Side-chain swaps in a nanobody against ribosomal protein uS8c

The target was small ribosomal subunit protein uS8c from Pyropia yezoensis.

Target sequence: MVVNDTIADMLTRIRNANLARHQIVQVPATKMTCNMATVLKEEGFVQNFEQMGEGIETHLMISLKYNGKNRQPVITALKRISKPGLRVYANHKELPRVLGGLGIALISTSRGVMTDRQARHDGLGGEILCYIW

Starting nanobody, numbered sequentially along the chain: QLQLVESGGGLVQPGGSLRLSCEASGFAVGISDMYWYRQAPGKQRELVAFILDDGEIGYADSVKGRFTISRDNAKNTVYLQMNSLRPEDTAIYYCVTLREEGSEVLLYWGKGTPVTVSS

All structures and effects on binding described here were computed, and none was measured.

1. The first variant carried D33→E in the binder's CDR1, and its predicted affinity was much lower than that of its parent, the starting design. D33 lay against target K79 and formed a salt bridge with it, and glutamate did the same. The contacts did not explain the drop, though the longer side chain may have fitted less comfortably.

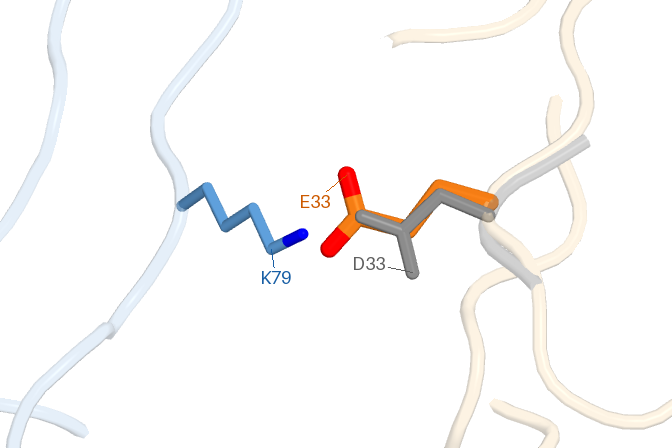
Binder swap D33→E beside target K79, with the old side chain in gray, the new one in orange and the target in blue. These views use one predicted model apiece and draw its polar contacts as dashes; the discussion ignores those that don't recur across predictions.

2. The swap L98→F, in CDR3, also gave a much lower predicted affinity. Leucine rested against target K79 and W133, whereas the phenylalanine variant could not be placed reliably. A rigid ring may have been too bulky for this spot, but there was no dependable structure to show it.

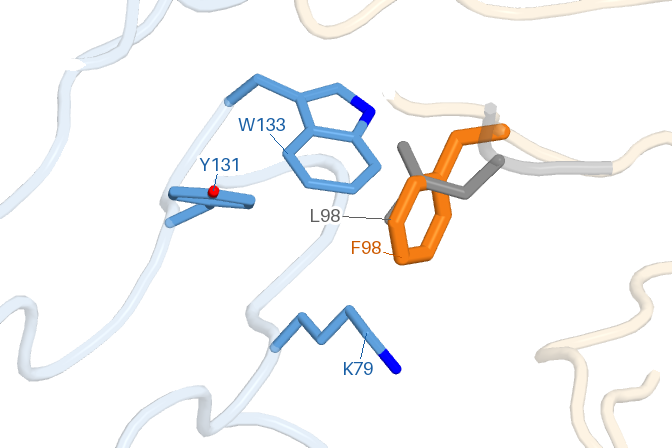
Binder swap L98→F with target K79, Y131 and W133.

3. With E100→Y, further along CDR3, predicted affinity was lower. The parent's glutamate lay against target Y131 and hydrogen-bonded to it, while tyrosine only grazed target K79 and Y131. The ring apparently offered too little to make up for the lost bond.

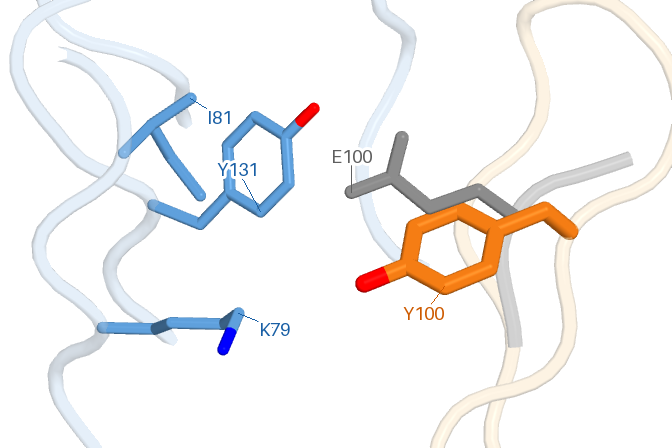
Binder swap E100→Y with target K79, I81 and Y131.

4. Back at binder position 98, L98→T left predicted affinity far lower. As with phenylalanine, no reliable arrangement emerged to compare with leucine's contacts to target K79 and W133. Since a larger residue and a smaller, more polar one both fared badly, leucine's shape and nonpolar surface probably suited the tryptophan ring and the lysine's hydrocarbon stem.

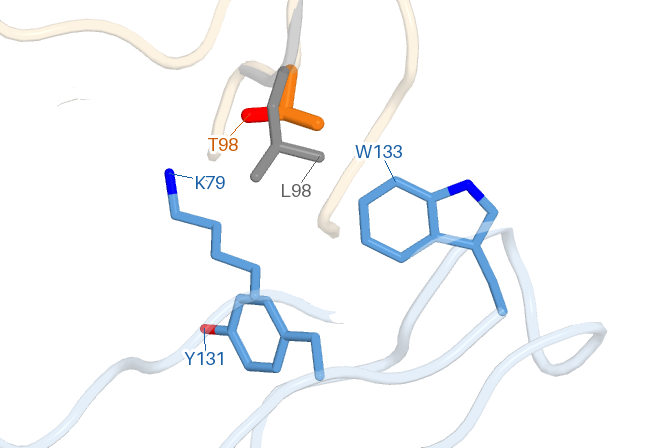
Binder swap L98→T with target K79, Y131 and W133.

5. After Y59→R in CDR2, predicted affinity was about the same. Tyrosine and arginine each made only glancing contact with target L19, so there seemed to be little interaction to lose and none gained. The starting design remained the parent.

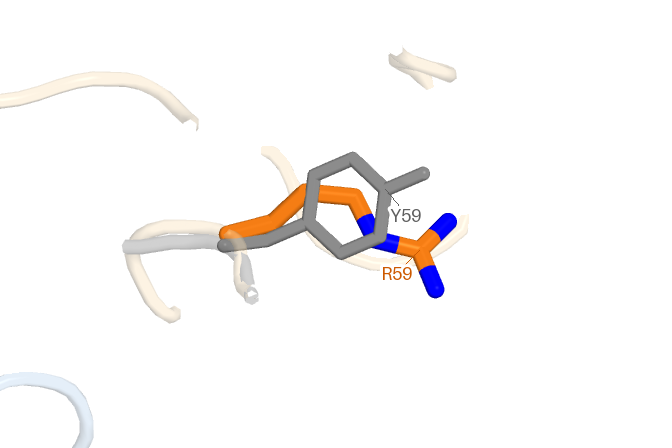
Binder swap Y59→R, with no target residue near enough to be drawn.

6. Pairing D53→E in CDR2 with S103→R in CDR3 left predicted affinity essentially unchanged. Binder E53 kept the salt bridge to target K79 and added one to target K83. Binder R103 retained serine's main-chain hydrogen bond with target R97, and also hydrogen-bonded to the backbone of target K93 and leaned against target E94. Elsewhere, binder L98 gained contact with target Y131, but binder E46 lost its salt bridge to target R21 and binder D61 its packing against target A20. Gains and losses may have cancelled, and neither swap was kept.

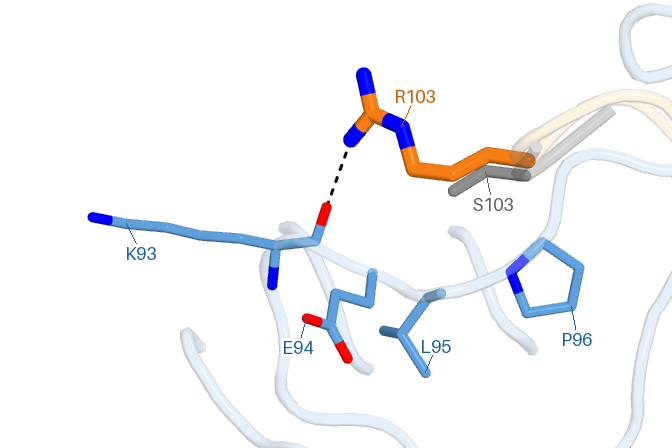
Binder swap S103→R with target K93, E94, L95 and P96.

7. The CDR2 swap F50→H gave a higher predicted affinity. Phenylalanine had touched target R15 and L19, while histidine lay against R15 alone, so the contacts did not account for the gain. One possibility is that a smaller, more polar ring sat better beside the charged arginine, which also formed a salt bridge with binder E56. This variant became the parent.

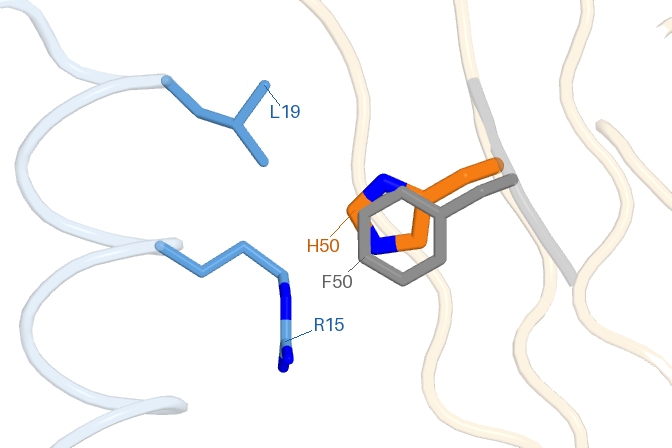
Binder swap F50→H with target R15 and L19.

8. Predicted affinity was lower than the new parent's after E100→D. Aspartate preserved the negative charge, the hydrogen bond to target Y131 and the packing against it, leaving no obvious cause. Perhaps the shorter side chain reached the tyrosine only with poorer geometry.

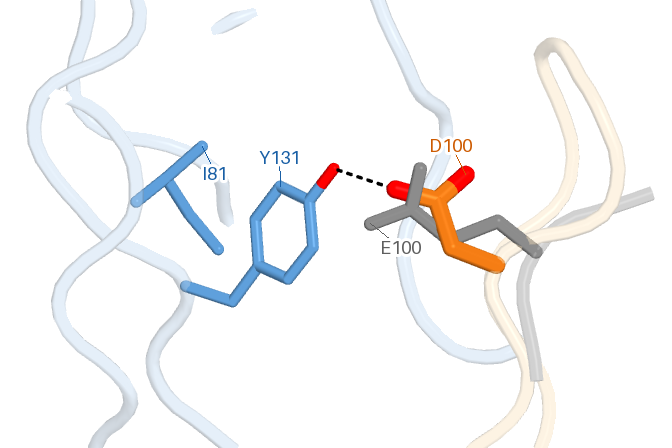
Binder swap E100→D with target I81 and Y131.

9. A variant combining Y35→F in CDR1 with E104→R in CDR3 had lower predicted affinity. At binder position 35, a faint contact with target W133 became closer packing. Binder E104, however, had lain along target R97 and formed a salt bridge with it, and arginine hardly met that residue. Replacing an attractive charge pair with like charges was a plausible cause, although neither swap was tested alone.

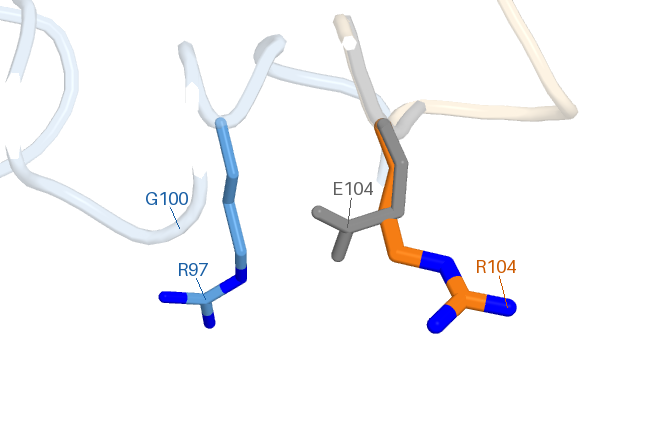
Binder swap E104→R with target R97 and G100.

10. The single swap Y35→L made predicted affinity much lower. Tyrosine had brushed target W133, whereas leucine found no lasting contact with the target, and binder L98 also lost its packing against target K79. The aromatic ring may therefore have helped to position neighbouring binder side chains, mattering more than its light contact suggested.

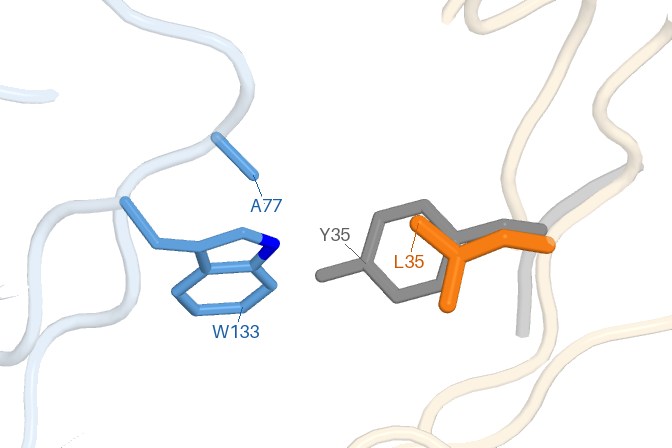
Binder swap Y35→L with target A77 and W133.

11. Reversing a CDR3 charge with E100→R led to lower predicted affinity. Arginine gave up the hydrogen bond and packing with target Y131 and bonded instead to the backbone of target E94. The new bond seemed a poor substitute for the interaction with the tyrosine.

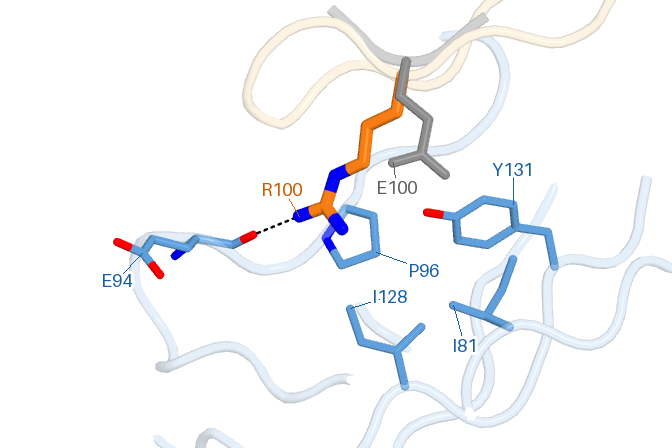
Binder swap E100→R with target I81, E94, P96, I128 and Y131.

12. When E100→Y was repeated, now in the parent carrying H50, predicted affinity was again lower. Tyrosine once more only skimmed target K79 and Y131, without the hydrogen bond. Taken together, the tyrosine, aspartate and arginine variants suggested that this position benefited from both glutamate's carboxylate and its reach.

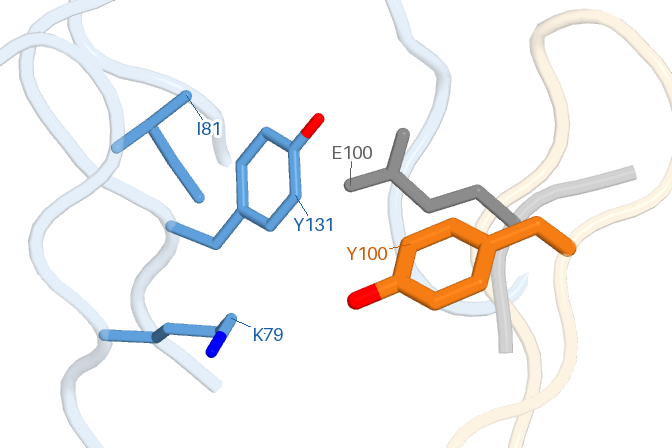
Binder swap E100→Y with target K79, I81 and Y131.

13. For H50→Q in CDR2, predicted affinity came out lower. Glutamine still lay against target R15, and binder E56 even gained a hydrogen bond and packing with target T12, so the contacts left the loss unexplained. Histidine had now outperformed both a nonpolar ring and a flexible polar chain, perhaps because it combined a compact ring with polarity.

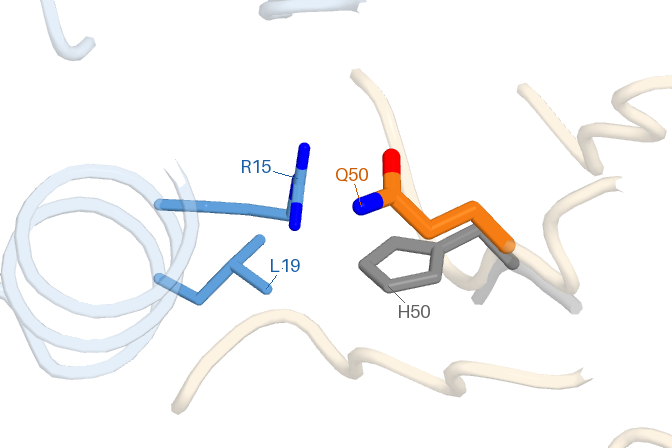
Binder swap H50→Q with target R15 and L19.

14. Together, Y59→E in CDR2 and S103→R in CDR3 produced a higher predicted affinity. Binder E59, like the tyrosine before it, only grazed target L19. Binder R103 kept the main-chain bond to target R97 and again added a hydrogen bond to the backbone of target K93 and contact with target E94, this time without the losses elsewhere seen in variant 6. Arginine's reach may have helped, as may an added negative charge facing a site rich in lysine and arginine, but the swaps were not separated. Both joined H50 in the new parent.

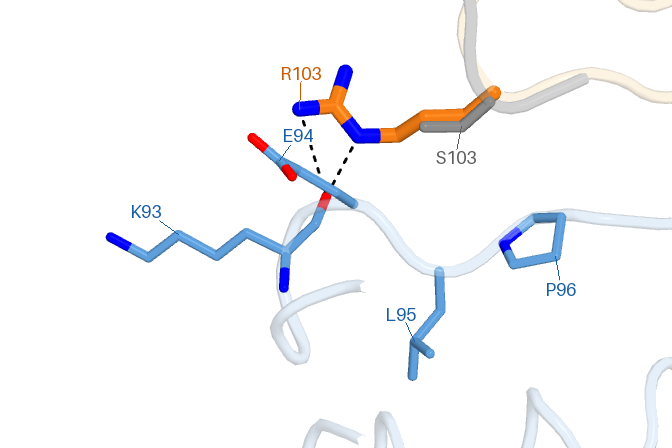
Binder swap S103→R with target K93, E94, L95 and P96.

15. Predicted affinity was far lower with G58→I in CDR2 and R103→I in CDR3. Where glycine had scarcely reached target L19, binder I58 pressed against target R15 and L19. Binder I103 kept the contacts with target E94 and R97 but lost the hydrogen bond to target K93. Elsewhere, binder L52 came away from target R15, binder L98 came away from target K79, and binder D61 lost its main-chain bond with target L19. Added bulk at position 58 may have shifted the binder, although either swap could have contributed.

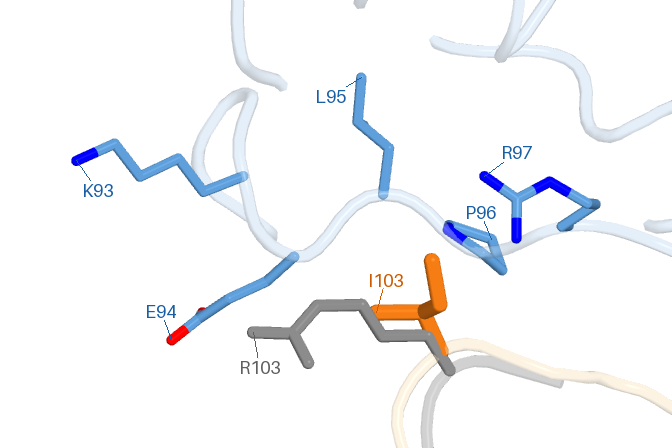
Binder swap R103→I with target K93, E94, L95, P96 and R97.

16. Combining H50→F in CDR2 with E101→S in CDR3 resulted in lower predicted affinity. Phenylalanine kept the contact with target R15 and regained that with target L19, while the binder's framework residue Y37 lost its packing against target T76. Neither glutamate nor serine at binder position 101 engaged the target consistently. The return to phenylalanine was the likelier cause, since variant 7 had tested the opposite swap alone.

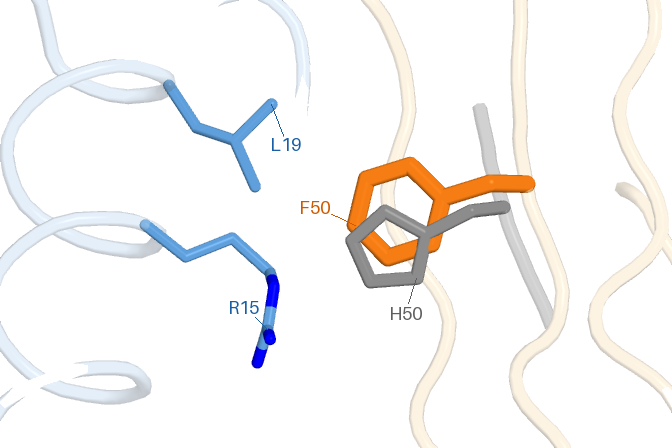
Binder swap H50→F with target R15 and L19.

The best design overall was variant 14, which carried F50→H, Y59→E and S103→R. Its predicted affinity was much higher than the starting nanobody's, and its interface was modelled with confidence.

Final sequence: QLQLVESGGGLVQPGGSLRLSCEASGFAVGISDMYWYRQAPGKQRELVAHILDDGEIGEADSVKGRFTISRDNAKNTVYLQMNSLRPEDTAIYYCVTLREEGREVLLYWGKGTPVTVSS

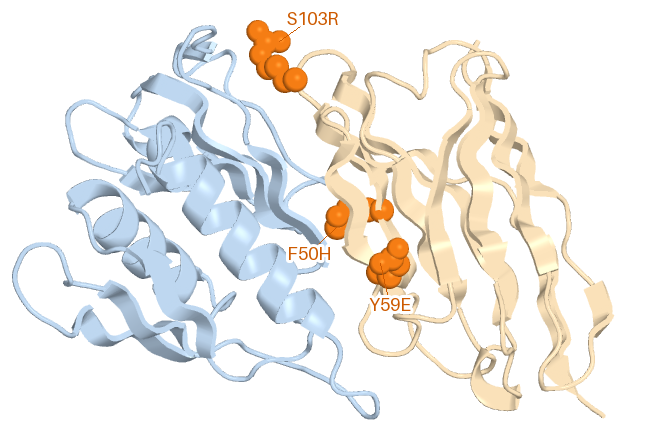
The whole final complex, with the target in pale blue, the binder in pale orange and the changed binder side chains H50, E59 and R103 as orange spheres.

Against this target, the predictions favored acidic binder side chains facing the target's basic ones: D33 and D53 at target K79, E56 at target R15, and E104 at target R97. Length mattered along with charge, with aspartate preferred at binder position 33 and glutamate at position 100, opposite target Y131. They also favored the binder's leucine at 98 and an aromatic ring at 35, both next to target W133, and histidine at 50 beside target R15.

CDR3 carried much of the modelled interface. Binder positions 103 and 105 paired their backbone with the target loop at R97 and L99, and arginine at 103 reached on to target K93 and E94, although its predicted benefit appeared only together with binder E59. The binder's V105 and L107, which were never varied, supplied nonpolar contact with target V98, L99, Y131 and W133.

The predictions argued against replacing binder L98 or E100, lengthening D33, or removing the ring at 35. Less firmly, because the evidence came from paired swaps, they also disfavored a positive charge at binder position 104 and isoleucine at 58 or 103. Extra contacts did not by themselves mean higher predicted affinity, particularly when established ones were lost elsewhere.